Interviewer: The target is septicolysin: MKLAEALRERKELTSTIEVLRTRLLQNATIQEGTKPTEDPIEIMQALNNAVSRSIELICRINRTNSESVLDGRPLGDWVVERDQLMKKASVYREFANKAGSVVDRYSRSEILIIPTVNVKEYQKKADELAKEVRELDNKIQQANWNIDLL

The starting binder is: GYFDEEIDELASTLREAFAGRSPEVRKLAQIALDRIAEMAREATDSNEAYEAWAALMDLYDIANDEDADDEEQEEALEEFLESQ

In silico complex, binder last:
């Protein structure tokens, strides 16, 4: 199977496990003299099976990310870079917006509040970082479809 | 979760960027922000977190178009919501 398909199945297993948890808790107790809506032993067996599959899948995904090389680097390293550049882009965007929001404002002491930087320059820097993140994500998504799960 | 604090902080700032607009623009912006927050909350890995983050960046582009009047922003927000 492709890495992208494995990532999708991992997500589906996470949702399945949460659904099974909810159903299990709903059947933990009954009124005396009644039966549970669903057999909690059968739900527990399904949960155990989903967890076992999830363990296998997560381990193989982690191995694939560390051992598959894309442009001279492990695929996992590209993912880390995208994630950290997302943080950087976010900080630049917040900073540019904060600096731009004080035009013609005064402090409580009636002193003019001004930006410390050229706001348009930093808006552009934030835009450039967001583009870099998007290009890196496109590269990662393409790799996920081309790499087989180990 | 994944990036949910960063997404919440950006969303708060973005909500303020729409505050001076018409009630309809603010309503559409809030719907868009609520949908992005749900995407971020439901994200189970960094790839899904990226999708919420990218949607938020697109919304920033709409908010920062100071040449757009309220009707133009309404159309942009409706198009954004349609594409999500």
């Amino acid at each position: 199977m492709k890495l992208a398909e494995a990532l999708r199945e991992r997500k589906e297993l996470t949702s399945t496990i949460e659904v099974l948890r909810t159903r299990l808790l709903q059947n933990a107790t009954i009124q005396e003299g009644t039966k549970p809506t669903e057999d909690p032993i059968e739900i527990m067996q399904a949960l155990n099976n989903a967890v076992s599959r999830s363990i296998e899948l997560i381990c193989r995904i982690n191995r694939t990310n560390s051992e598959s090389v894309l442009d001279g680097r492990p695929l996992g390293d590209w993912v880390v870079e995208r994630d950290q550049l997302m943080k950087k882009a976010s900080v630049y965007r917040e900073f540019a917006n904060k600096a731009g929001s004080v035009v013609d404002r005064y402090s409580r002491s009636e002193i003019l509040i001004i930006p410390t930087v050229n706001v348009k320059e930093y808006q552009k820097k934030a835009d450039e970082l967001a583009k870099e993140v998007r290009e890196l994500d496109n590269k990662i998504q393409q790799a996920n479809w081309n790499i087989d799960l180990l | 979760g994944y990036f949910d604090e960063e997404i919440d902080e950006l969303a708060s700032t973005l909500r303020e960027a729409f505050a001076g607009r018409s009630p309809e623009v603010r309503k559409l912006a809030q719907i868009a922000l609520d949908r992005i927050a749900e995407m971020a909350r439901e994200a189970t890995d960094s790839n899904e977190a990226y999708e919420a983050w990218a949607a938020l960046m697109d919304l920033y582009d709409i908010a920062n178009d100071e040449d757009a009047d309220d009707e133009e922003q309404e159309e942009a927000l409706e198009e954004f919501l349609e594409s999500q």

The structures and binding effects discussed here, however plausible, are computed rather than measured.

Take F3M with S46N. Binder Phe3, in a loop, rests against target Asp83, Met86 and Lys87, while Ser46, in the binder's third helix, hydrogen-bonds to target Arg82 and Asp83. Is this a predicted gain, a loss, or neutral for binding?

Designer: A predicted loss, so the starting design remains the reference, our best so far. The mutant cannot be placed reliably on the target. Either change could be disrupting useful contacts.

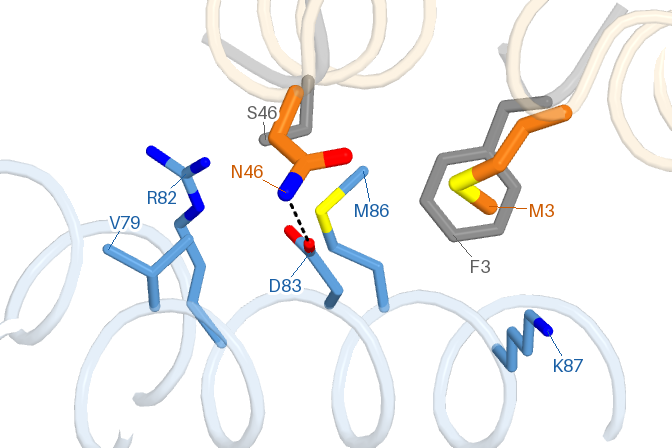
F3M and S46N near target Arg82, Asp83, Met86 and Lys87, with old side chains gray, new ones orange and target residues blue. Dashes in these pictures mark polar contacts in a single prediction; the text follows the consensus of the predictions, so the two can differ.

Interviewer: Binder Tyr50, in the third helix, lies against target Arg82, Met86, Val133 and Asp137. If Y50K and F3L were the only differences, would predicted binding stay the same?

Designer: No, it is predicted to fall sharply, and the binder's position becomes uncertain. Lysine probably cannot replace the ring's broad packing, though F3L may contribute.

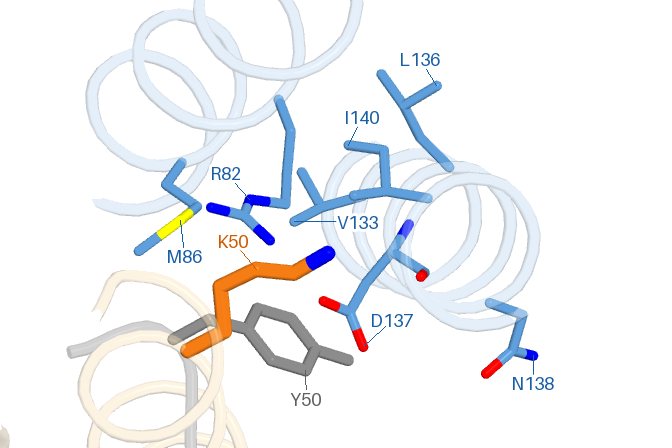
Y50K laid onto the reference pose, near target Arg82, Met86, Val133 and Asp137.

Interviewer: Consider M57I, where the third-helix methionine grazes target Arg134. Does it raise, lower or preserve modelled binding?

Designer: It roughly preserves it in the prediction, and is not kept. Isoleucine only brushes target Ala130 and Arg134, apparently trading one marginal contact for another.

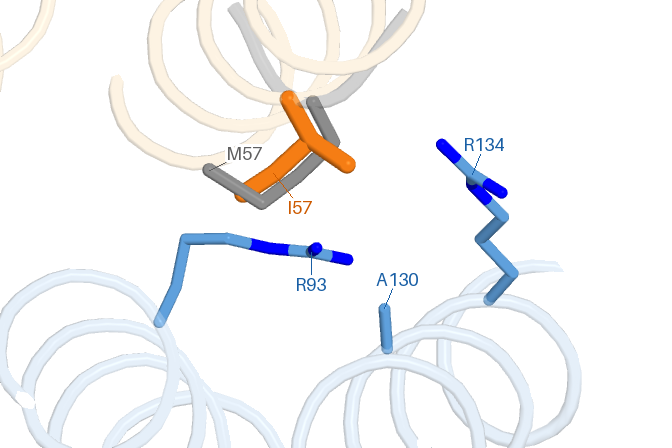
M57I beside target Arg93, Ala130 and Arg134.

Interviewer: Binder Glu6, in the first helix, just reaches target Lys87. Does E6V favor or disfavor predicted binding?

Designer: Neither, so the reference stands. Valine skims target Ser90, and both side chains seem too peripheral to matter much.

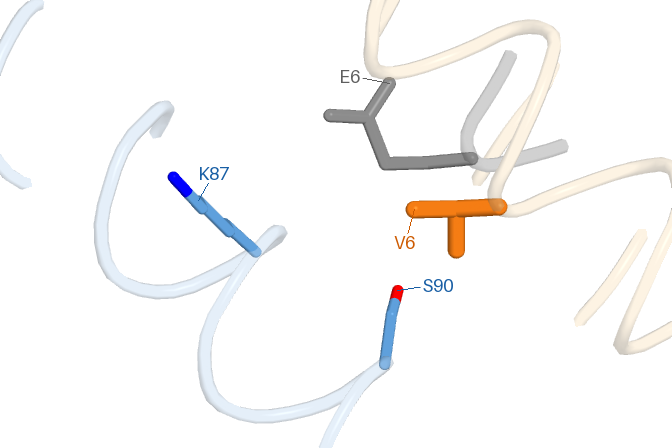
E6V beside target Lys87 and Ser90.

Interviewer: On the same helix, binder Leu10 sits against target Ser90, Arg93 and Glu94. What is the net effect of L10F?

Designer: Essentially none is predicted, and leucine stays. The ring still meets target Ser90 and Glu94 but misses Arg93, and binder Phe3 loses some packing. Extra bulk seems to buy nothing.

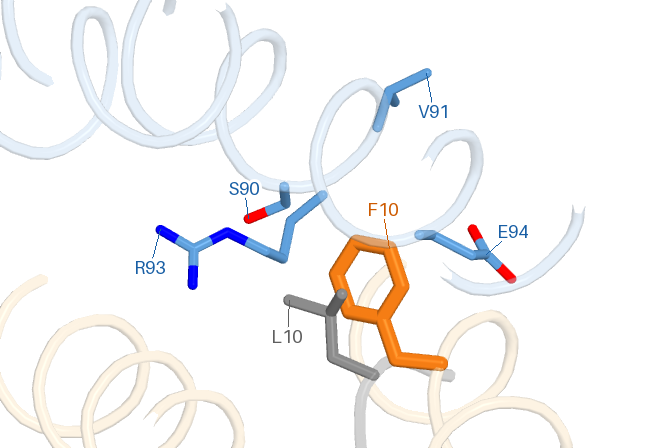
L10F among target Ser90, Arg93 and Glu94.

Interviewer: Binder Thr13, in the first helix, touches target Asn97, and binder Glu48, in the third, packs and forms a salt bridge with target Lys11. Is T13S with E48D a gain, a loss, or neutral?

Designer: A predicted gain, and this becomes the reference. Both smaller residues keep those contacts, so the cause is unclear. Aspartate may hold the bridge with less flexibility to give up, but neither mutation is tried alone.

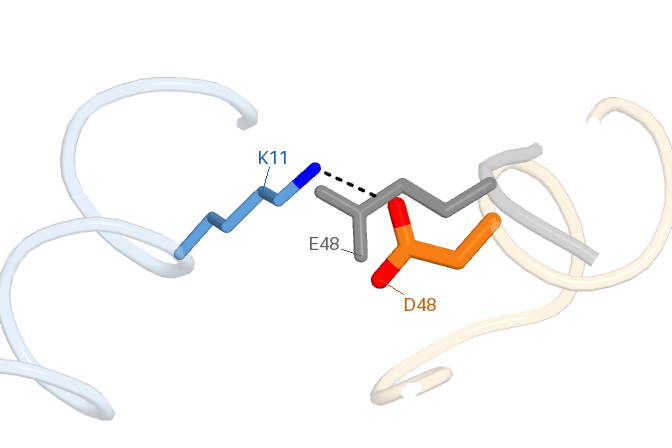
E48D beside target Lys11.

Interviewer: Binder Asn47, in the third helix, hydrogen-bonds to target Arg82, and Tyr50's patch on the target now includes Arg134. With N47T and Y50L, would binding be expected to hold?

Designer: No, it is expected to decrease. Threonine keeps the hydrogen bond, but leucine reaches only target Arg82. Lost packing on the target's nonpolar Met86 and Val133 is a likely cause, though N47T cannot be excluded.

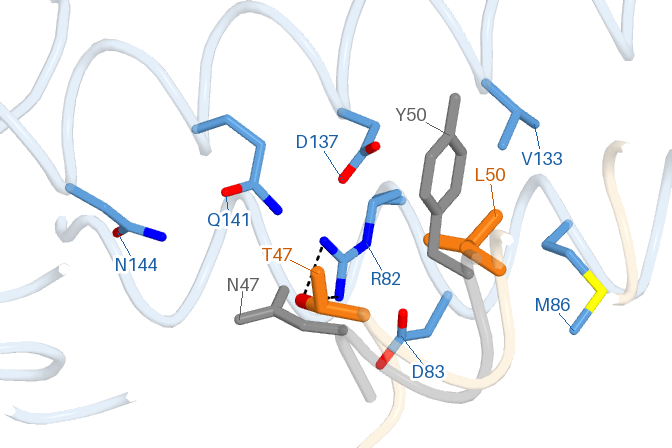
Y50L and N47T near target Arg82, Met86, Val133 and Asp137.

Interviewer: Consider L10Y with Y50E, changing the leucine by target Ser90 and the tyrosine over target Met86 and Val133. Does that raise, lower or preserve predicted binding?

Designer: The prediction drops steeply, and no dependable arrangement emerges. Glutamate would bring charge onto a partly nonpolar patch beside target Asp137, which is probably costly. The effect of L10Y cannot be separated.

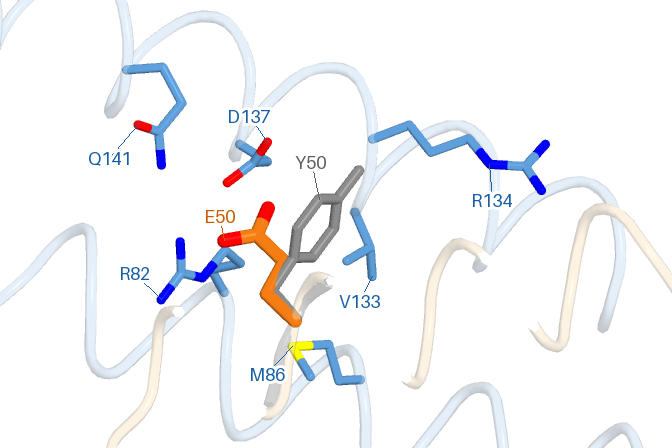
Y50E laid onto the reference pose, near target Arg82, Met86, Val133 and Asp137.

Interviewer: Binder Tyr60, in the third helix, leans on target Arg93 and Asn97, hydrogen-bonding to the latter. Binder Asn47 still bonds to target Arg82. Do N47D and Y60F favor or disfavor modelled binding?

Designer: They are predicted to favor it strongly, and both join the reference. Aspartate forms a salt bridge with target Arg82, despite the like charge of nearby Asp137. Phenylalanine keeps target Arg93, while binder Ser13 gains a backbone hydrogen bond to target Asn97. The charge pairing, the changed bonding partner, or both could be responsible.

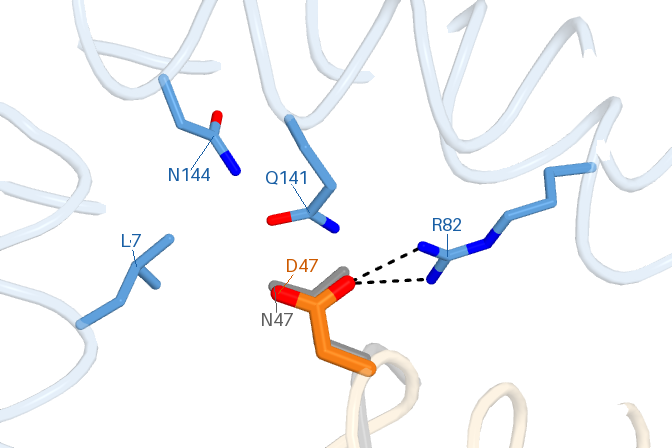
N47D near target Leu7, Arg82, Gln141 and Asn144.

Interviewer: Binder Asp48 pairs with target Lys11, and binder Met57 now rests on target Ala130. What is the net effect of D48W with M57S?

Designer: A large predicted loss. Tryptophan lies against target Lys11 and Thr14 but cannot form the salt bridge, and serine makes only glancing contacts. Losing both charge pairing and nonpolar packing plausibly explains it.

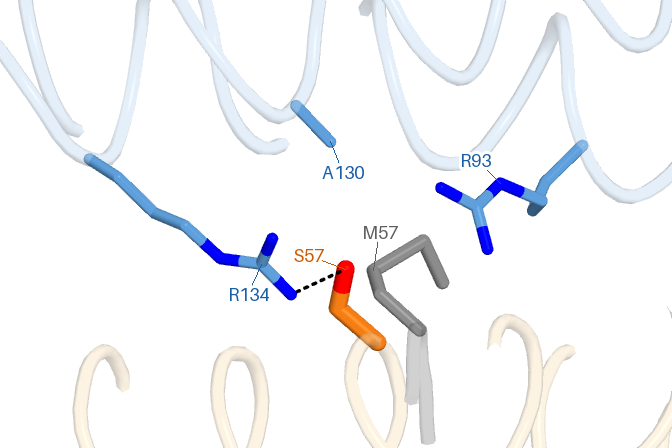
M57S near target Arg93, Ala130 and Arg134.

Interviewer: Binder Phe3 covers target Met86 and Lys87, and binder Asp58, in the third helix, has a salt bridge to target Arg134. How would you label F3L with D58G?

Designer: As a predicted loss. Leucine hardly reaches target Met86, and glycine makes no lasting contact. Glycine may also loosen the helix, and either mutation could carry the cost.

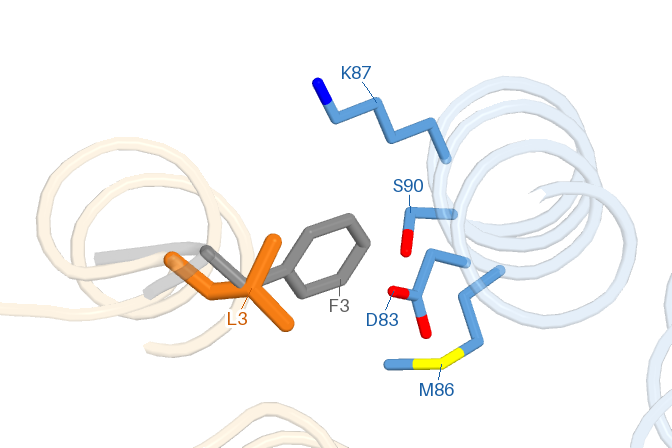
F3L near target Asp83, Met86 and Lys87.

Interviewer: Binder Asp45, in a loop, pairs with target Arg10, and binder Phe60 sits on target Arg93. With D45E and F60Y, would computed binding remain the same?

Designer: No, it is computed to decrease greatly. Glutamate keeps the salt bridge. Tyrosine regains its bond to target Asn97, while binder Ser13 loses its own and binder Met57 leaves target Ala130. This mirrors the earlier change and hints that phenylalanine suits this position better, though D45E may also hurt.

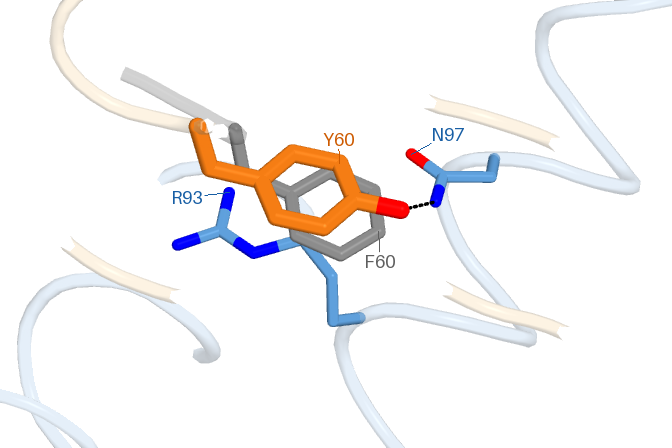
F60Y beside target Arg93 and Asn97.

Interviewer: Consider E9G, where the first-helix glutamate lies near target Glu94. Does it raise, lower or preserve predicted binding?

Designer: It raises predicted binding, and this design becomes the reference. Glycine scarcely touches target Glu94, so the benefit probably comes from removing repulsion between negative charges.

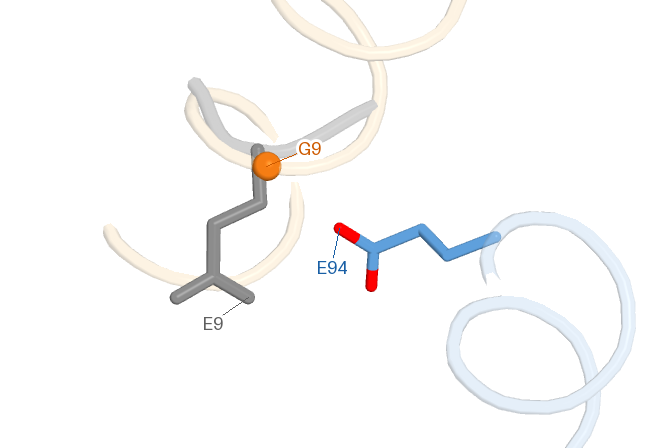
E9G beside target Glu94.

Interviewer: Binder Asp47 bridges to target Arg82, and binder Ala54, in the third helix, grazes target Arg134. Does D47N with A54S favor or disfavor modelled binding?

Designer: Neither appreciably, so the reference is unchanged. Asparagine hydrogen-bonds to target Arg82, and serine to target Arg134. The serine may offset the lost bridge, or that bridge may be worth little so near target Asp137.

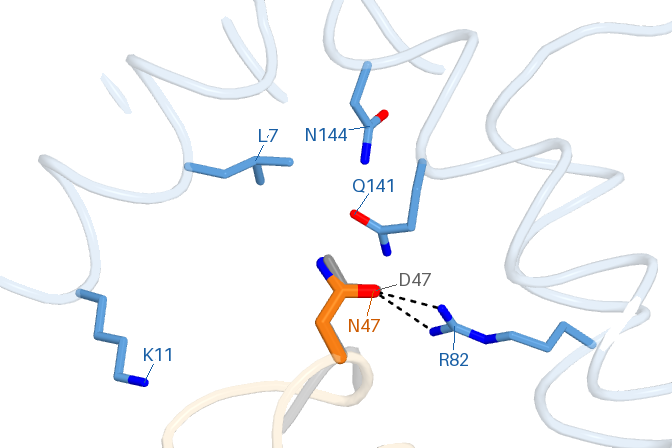
D47N near target Lys11, Arg82, Gln141 and Asn144.

Interviewer: Binder Ser46 hydrogen-bonds to target Arg82 and Asp83, and binder Tyr50 covers target Met86 and Val133. What is the net effect of S46W with Y50L?

Designer: A heavy predicted loss. The binder adopts a different pose, with tryptophan finding no consistent partner and leucine just brushing target Met44. Together the mutations probably remove anchors for the original placement.

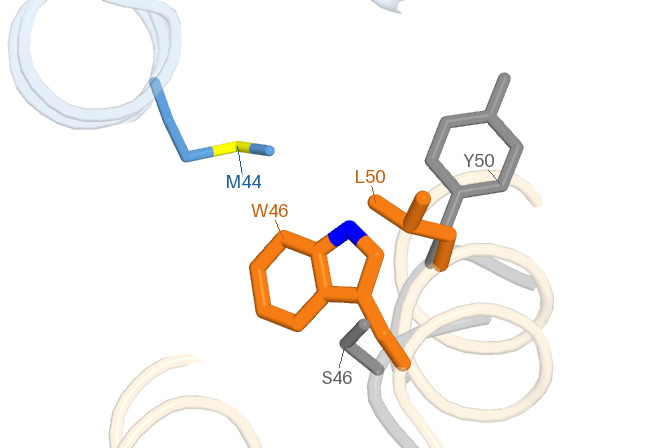
Y50L and S46W with target Met44, the old binder laid onto the new pose.

Interviewer: Binder Glu16, in the first helix, has no persistent contact with the target. Is E16P a gain, a loss, or neutral?

Designer: A large predicted loss. Proline makes no stable contact either, although binder Ser46 loses its bond to target Asp83. Proline lacks the backbone hydrogen a helix needs, so it probably distorts the binder itself.

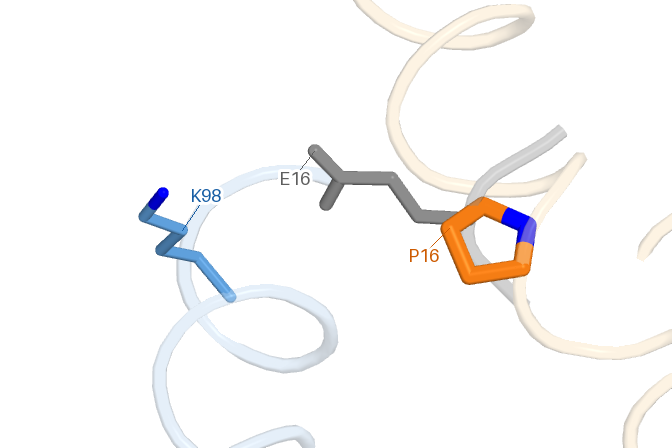
E16P near target Lys98.

Interviewer: Which design comes out best overall?

Designer: The one carrying E9G, T13S, N47D, E48D and Y60F. It is predicted to bind far better than the start, with a confidently modelled interface: GYFDEEIDGLASSLREAFAGRSPEVRKLAQIALDRIAEMAREATDSDDAYEAWAALMDLFDIANDEDADDEEQEEALEEFLESQ

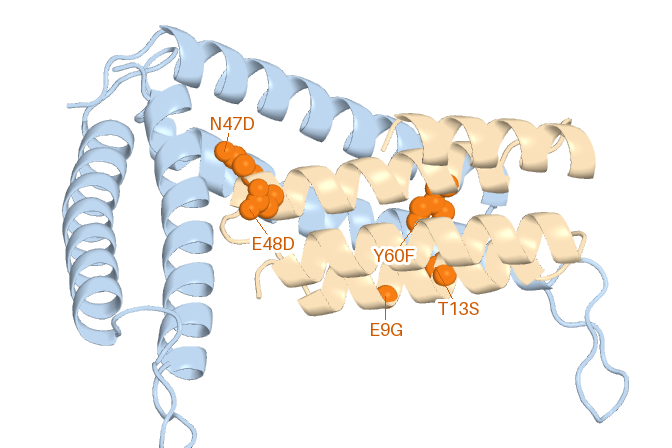
The whole final complex, target pale blue and binder pale orange, with side chains that differ from the start as orange spheres.

Interviewer: What does this target want from a binder?

Designer: The predictions favor an aromatic center, with binder Tyr50 and Trp53 over target Met86 and Val133. Every design replacing Tyr50 fares worse, though always with a second mutation, and Trp53 is never varied. Binder Phe3, Leu10, Met57 and Phe60 extend the packing.

Around that center, they favor a small hydrogen-bonding residue at binder position 46, and aspartates at 45, 48 and 58 facing target Arg10, Lys11 and Arg134. Binder position 47 appears to accept aspartate or asparagine against target Arg82.

They argue against a negative charge at binder position 9 near target Glu94, and against proline within a helix, even away from the interface. Less certainly, since those mutations come in pairs, they disfavor smaller or charged replacements for the aromatic anchors, and bulky residues at binder positions 46 and 48.